Biochemist: The target is the flagellar motor switch protein FliM from Acidithiobacillus: MRRGGGGGGQGRGQGGIRFGNEPGMRPAGMSLADEESMEQRMLAGTGNTDKRARHQHDQEVFHTLLRHHDQIQRELTRLPDGIRSLTTSANPEIVGLLHDHVPAMHHRLEENFGLRFWDPAFPEIFAQREKVRMEVTLVPNGVLVEETSEDPNVVILIQAHGIVVNLFVQRGFAQAQEVSPLPDNYQRVLGG

The starting design is an 86-residue minibinder: MRIADVTARAFQVGDQLWVVLTITLDDGRRVKAWFLPEEDGIYVDMPTGGPDPDEILTDDNFTPRQLRRIKRRARRAARRWRRENA

The predicted pose of the binder on its target:
Amino acid sequence: MRRGGGGGGQGRGQGGIRFGNEPGMRPAGMSLADEESMEQRMLAGTGNTDKRARHQHDQEVFHTLLRHHDQIQRELTRLPDGIRSLTTSANPEIVGLLHDHVPAMHHRLEENFGLRFWDPAFPEIFAQREKVRMEVTLVPNGVLVEETSEDPNVVILIQAHGIVVNLFVQRGFAQAQEVSPLPDNYQRVLGG
Amino acid sequence: MRIADVTARAFQVGDQLWVVLTITLDDGRRVKAWFLPEEDGIYVDMPTGGPDPDEILTDDNFTPRQLRRIKRRARRAARRWRRENA
């Protein structure tokens, strides 16, 4: 059995998940201590049961959000080193799905549990994952996310991906079925 | 549901080898999926192209024989990648 992590603080340079605006609010099971447990499951090679269930759940949530994209609002702010986004809904059921989806994507990024690898932007995002700081704050009507990097090339990728997420919100399944364009000035680190 | 074609492309992201799959069905739908060789796992992302864009497919929509066919194609791509990148 392999142990992950040295003695450093969790979440440094990688971002984290935060609960916004209401002191004492606390979701179960979202600690960075769970990172080691998650890594152990992936290394154990259960390759189908737990990962299939997680993927199926994440897919169902993602598809439901896409189906109801017209009930989602998103505000994207460009930062010098990344983006800040606020994604909200007036429908509490959609907010609950956002509270599920965004942390799940953050966890998948941290553990290299990829998705949409048929879309060339997604393998690049996962290949660059250690250079992305992602801060997720759950708020009463949605999710606030800051994504930043000290690598200017990764900033280009982050900003391009932020715009693609706007298109998912604007177009739903029509956008989700298409590849994400990478800017010409982004230097890819994977072949292809 | 019948499979007309399976294409597979392997590549490395971080410390994991991935095989990206496009499964073309006889009715024209193209199902996007991926295979993780180290875990022998197939994961369906979403179908593209077809009469119902809201349809959600999973690996449960394929028979065991179909899954074995898909996995054989995916494993071949992974072995080819490993030979070419050894």

Where does it sit?

Structural biologist: Its strands meet the target loop from N112 to W118 and helical residues including K51, R52 and H55. All structures and outcomes here come from comparing computed predictions, not from measurements.

Biochemist: True or false: the first trial, E39Y, strengthens binding.

Structural biologist: False; predicted binding gets far weaker. In a binder loop, E39 forms a salt bridge with target K51. Tyrosine lies against target N48 and K51 but has no charge, and the binder shifts, so the ion pair probably matters.

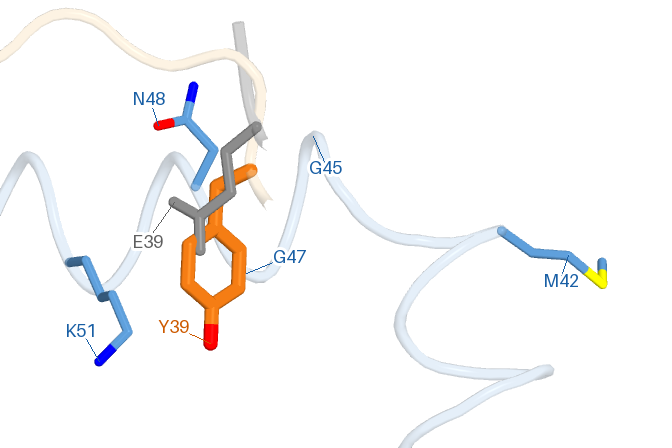
E39Y near target N48 and K51, with the old side chain gray, the new one orange and target residues blue. Dashes in these pictures mark polar contacts in a single prediction; only those that persist from model to model count as bonds in the text.

Biochemist: Does Y43Q sacrifice binding strength?

Structural biologist: Yes, a large loss is predicted. On strand 4, Y43 rests against target K51, R52 and H55. Glutamine keeps only H55, the binder moves, and its V44 loses a backbone hydrogen bond to that histidine. The broad ring seems to brace this strand.

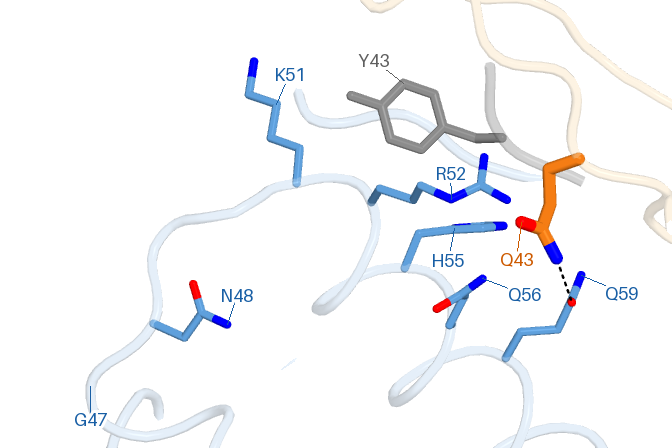
Y43Q near target K51, R52 and H55.

Biochemist: Before I order V20M with P47N, does the pair hurt binding?

Structural biologist: Yes, predicted binding suffers badly. V20 on strand 2 nestles against target F117 and W118, while binder P47 grazes target Q177. The variant cannot be placed reliably. Methionine might crowd the aromatic rings, but either mutation could be responsible.

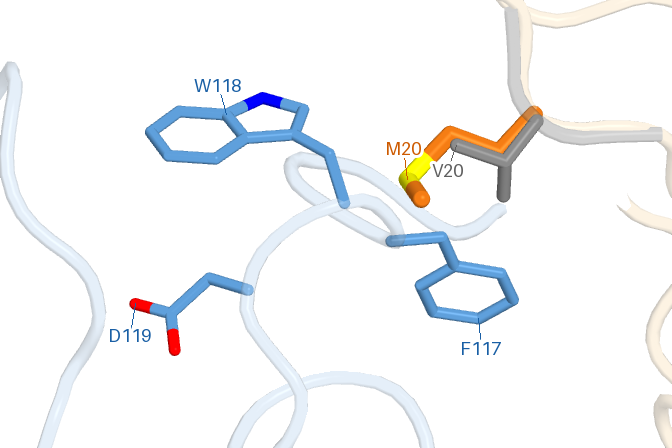
V20M laid onto the earlier pose, near target F117 and W118.

Biochemist: D40E would impair recognition of the target. True?

Structural biologist: Not true; modelled recognition stays steady. Neither acid makes a lasting target contact from this strand 4 position, and the extra length appears to be tolerated.

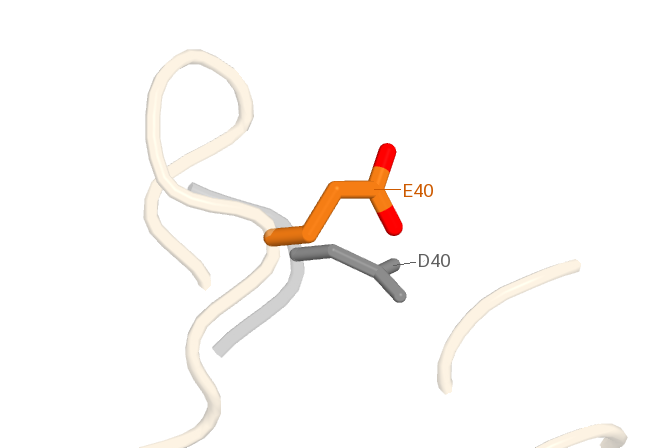
D40E, with no target residue close enough to draw.

Biochemist: True or false: D40L strengthens binding.

Structural biologist: False; expected binding is far weaker, and no dependable pose emerges. Contacts don't explain this. Since glutamate is tolerated, the binder may need a charged or polar group here.

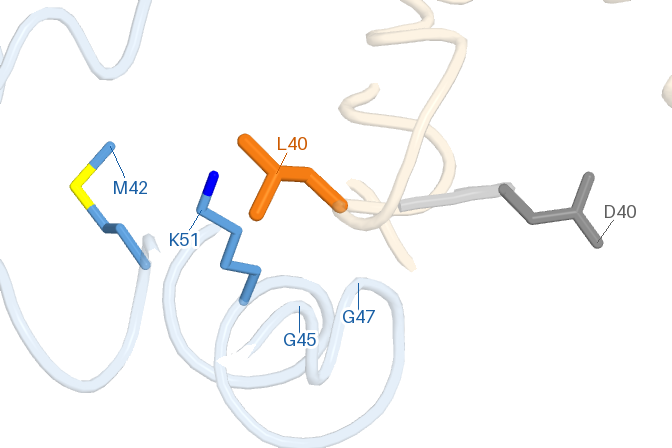
D40L laid onto the earlier pose, near target M42 and K51.

Biochemist: Does W34N cost binding strength?

Structural biologist: No, predicted strength improves greatly, making this the best design so far. On strand 3, tryptophan leans on target H55 and F113; asparagine instead hydrogen-bonds to the backbone of target F117. Binder D45 also gains contact with target R116. Removing bulk may let the target loop settle against the strands.

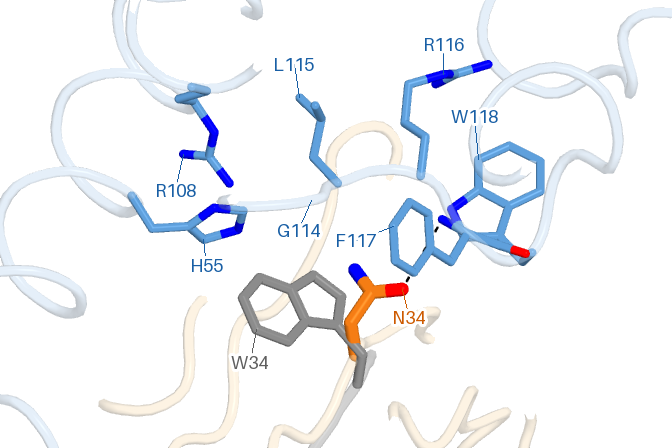
W34N near target H55, R116 and F117.

Biochemist: With W34N carried forward, would adding P53S hurt binding?

Structural biologist: No, it's predicted to be essentially neutral. The loop proline sits against target F173, whereas serine just brushes target R67. That ring contact looks dispensable.

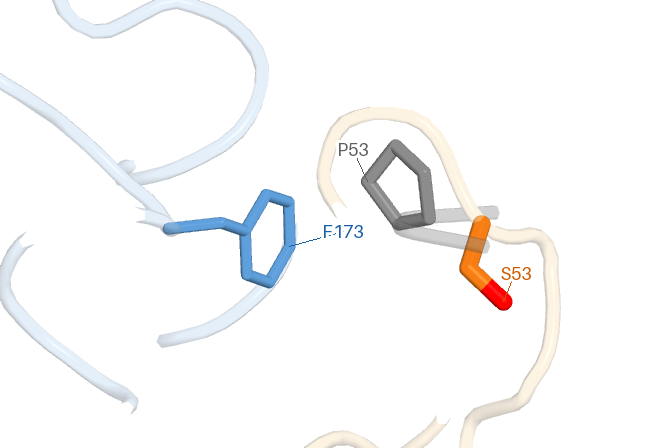
P53S near target F173.

Biochemist: P53G would impair recognition. True?

Structural biologist: Not true; computed recognition holds. Glycine has no side chain and only skims target F173, again suggesting that the proline contributes little.

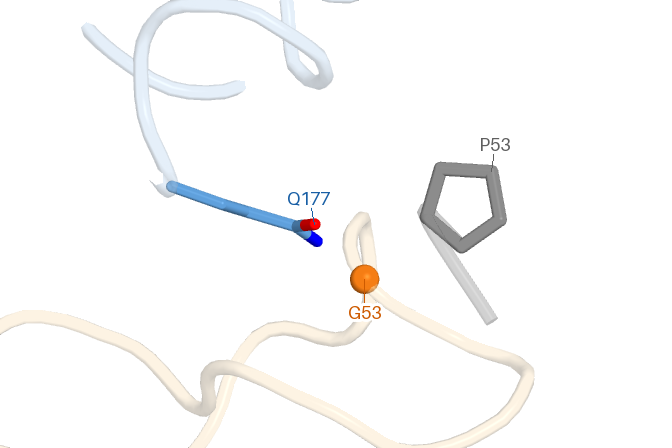
P53G near target Q177, with the old binder laid onto the new pose.

Biochemist: True or false: F11I with W18Y strengthens binding.

Structural biologist: True, predicted binding improves, and both join the best design so far. On strand 1, isoleucine keeps phenylalanine's contact with target L190 but gives up F117 and P123. On strand 2, tyrosine leaves target F113, stays against G114 and F117, and adds hydrogen bonds to N112 and the G114 backbone. Binder N34 loses its hydrogen bond. A ring bearing a hydroxyl plausibly suits the target loop's exposed backbone, but neither mutation is tested alone.

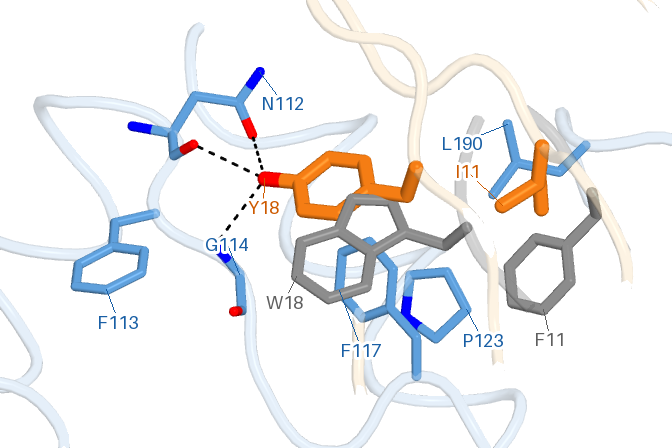
F11I and W18Y near target N112, G114, F117 and L190.

Biochemist: Does P47V sacrifice binding strength?

Structural biologist: No, modelled strength improves, so it is carried forward too. Proline has no stable target contact in this design, while valine makes a backbone hydrogen bond to target Q177. Replacing proline frees the backbone and restores its NH, either of which could help strand 4 engage.

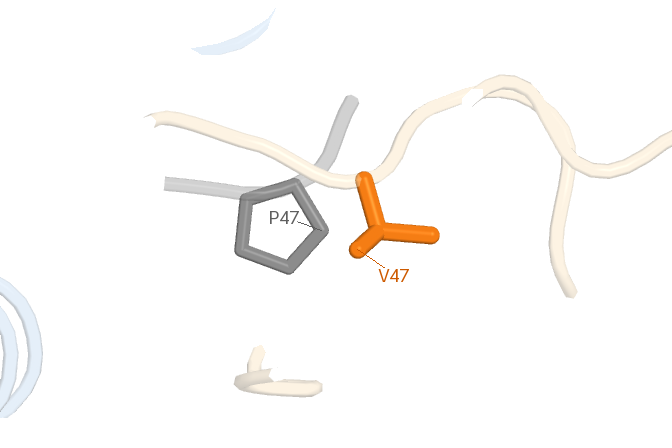
P47V, with no target residue close enough to draw.

Biochemist: Before R9G with L36F goes on the order sheet, does it hurt binding?

Structural biologist: No, the prediction is essentially neutral. Glycine drops arginine's faint contact between strand 1 and target F117. On strand 3, phenylalanine rests on target F113, which leucine hardly reaches, while binder Q16 loses its hydrogen bond to target N112. Gains and losses may cancel.

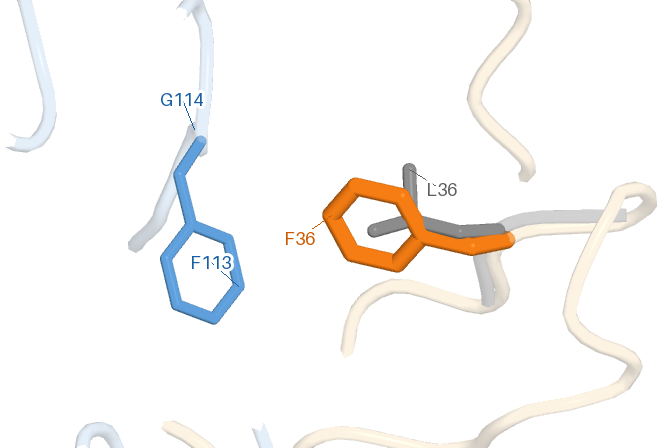
L36F near target F113 and G114.

Biochemist: N34H would impair recognition. True?

Structural biologist: Not true; predicted recognition is about the same. Asparagine now lies against target F117, and histidine only grazes target G114 and L115. Both are polar and smaller than tryptophan, which suggests that size matters more here than a particular hydrogen bond.

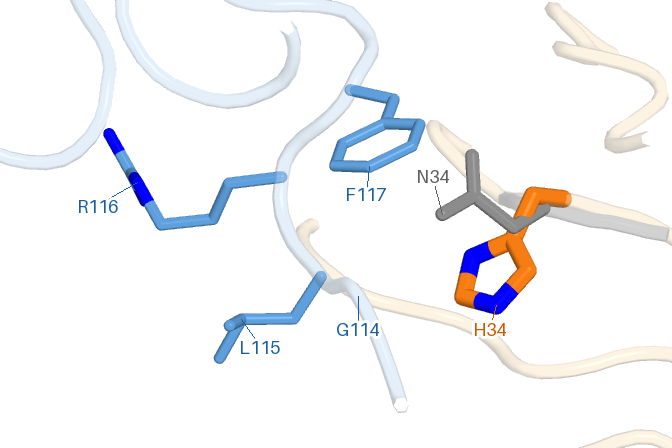
N34H near target G114, L115 and F117.

Biochemist: True or false: K32E strengthens binding.

Structural biologist: False; computed binding is essentially unchanged. Lysine and glutamate both reach from strand 3 to target W118, so the sign of the charge seems unimportant.

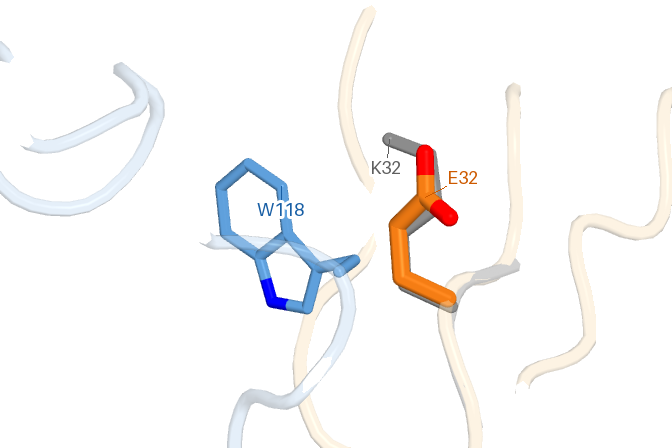
K32E near target W118.

Biochemist: Does D54Q with I56S give up binding strength?

Structural biologist: No, expected strength is preserved. In this binder loop, glutamine loses aspartate's hydrogen bonds to target H63 and trades the salt bridge with target R67 for a backbone hydrogen bond. Serine replaces isoleucine's packing against target E60 and H63 with hydrogen bonds to H63 and R67. One polar network apparently substitutes for another.

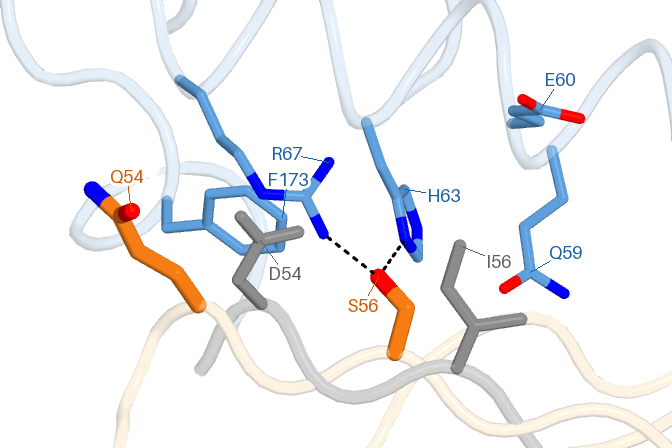
D54Q and I56S near target E60, H63 and R67.

Biochemist: If I order Q12M, does binding suffer?

Structural biologist: No, it's neutral in the predictions. Glutamine and methionine on strand 1 both scarcely reach target L190, so a greasier side chain probably has little to bury itself against.

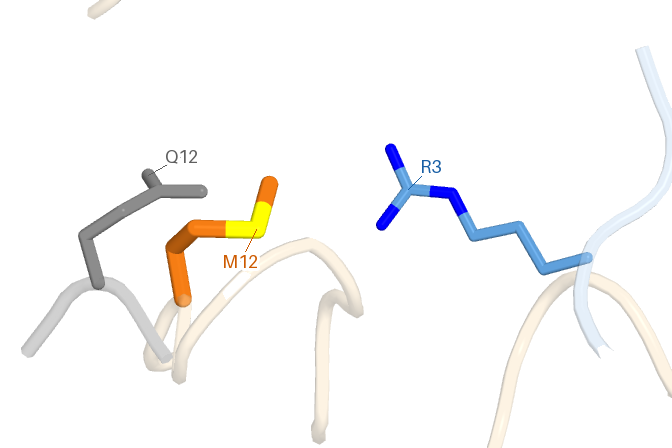
Q12M near target R3.

Biochemist: K32H would impair recognition. True?

Structural biologist: Not true; modelled recognition stays level. Histidine keeps lysine's contact with target W118. As with glutamate, binder V20 loses touch with that tryptophan at no evident cost.

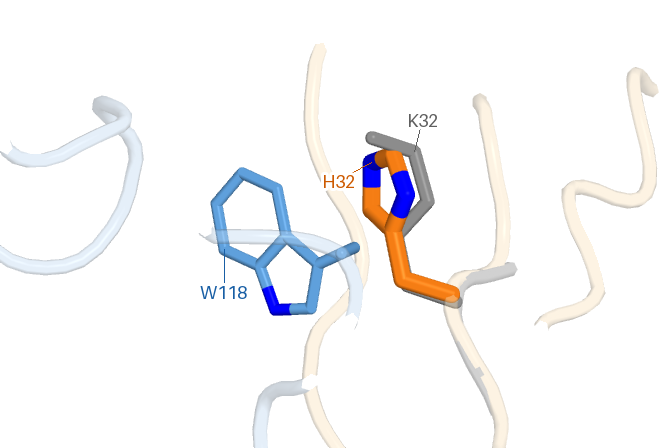
K32H near target W118.

Biochemist: True or false: Q16R strengthens binding.

Structural biologist: False; predicted binding hardly changes. On strand 2, arginine retains glutamine's hydrogen bond to the target N112 backbone and adds packing there. It also brings a positive charge near target K51, which may offset any gain.

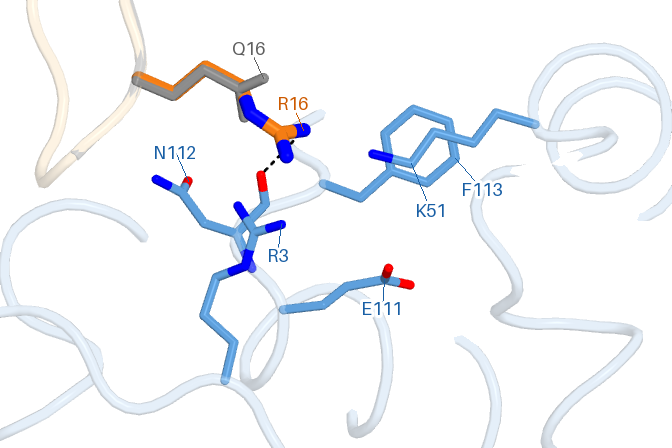
Q16R near target K51 and N112.

Biochemist: Which design ranks best overall?

Structural biologist: The one carrying F11I, W18Y, W34N and P47V. It ranks far above the start, and its interface is predicted with confidence: MRIADVTARAIQVGDQLYVVLTITLDDGRRVKANFLPEEDGIYVDMVTGGPDPDEILTDDNFTPRQLRRIKRRARRAARRWRRENA

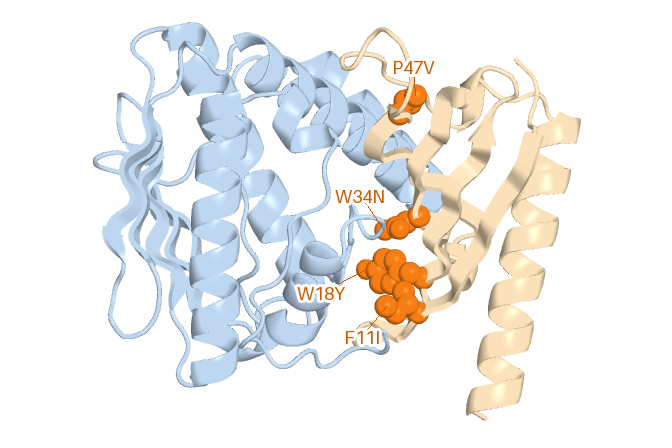
The final complex, with the target pale blue, the binder pale orange and the side chains changed by F11I, W18Y, W34N and P47V as orange spheres.

Biochemist: So what does this target want from a binder?

Structural biologist: The predictions favor compact hydrophobic side chains, binder V13 and V20, against target F117, with hydrogen bonds to the surrounding loop. Binder Y18 supplies such bonds and is favored together with I11. Position 34 does better with a polar residue smaller than tryptophan.

Along the target helices, they favor an acid at binder position 39 facing target K51, an aromatic ring at 43 across target K51, R52 and H55, and valine at 47, whose backbone bonds to target Q177. Binder D59 and D60 pair with target R52, though no trial tests them.

Binder positions 12, 16, 32 and 53 tolerate the mutations tried. The predictions argue against giving up the charge at 39 or the ring at 43, placing leucine at 40, or combining V20M with P47N.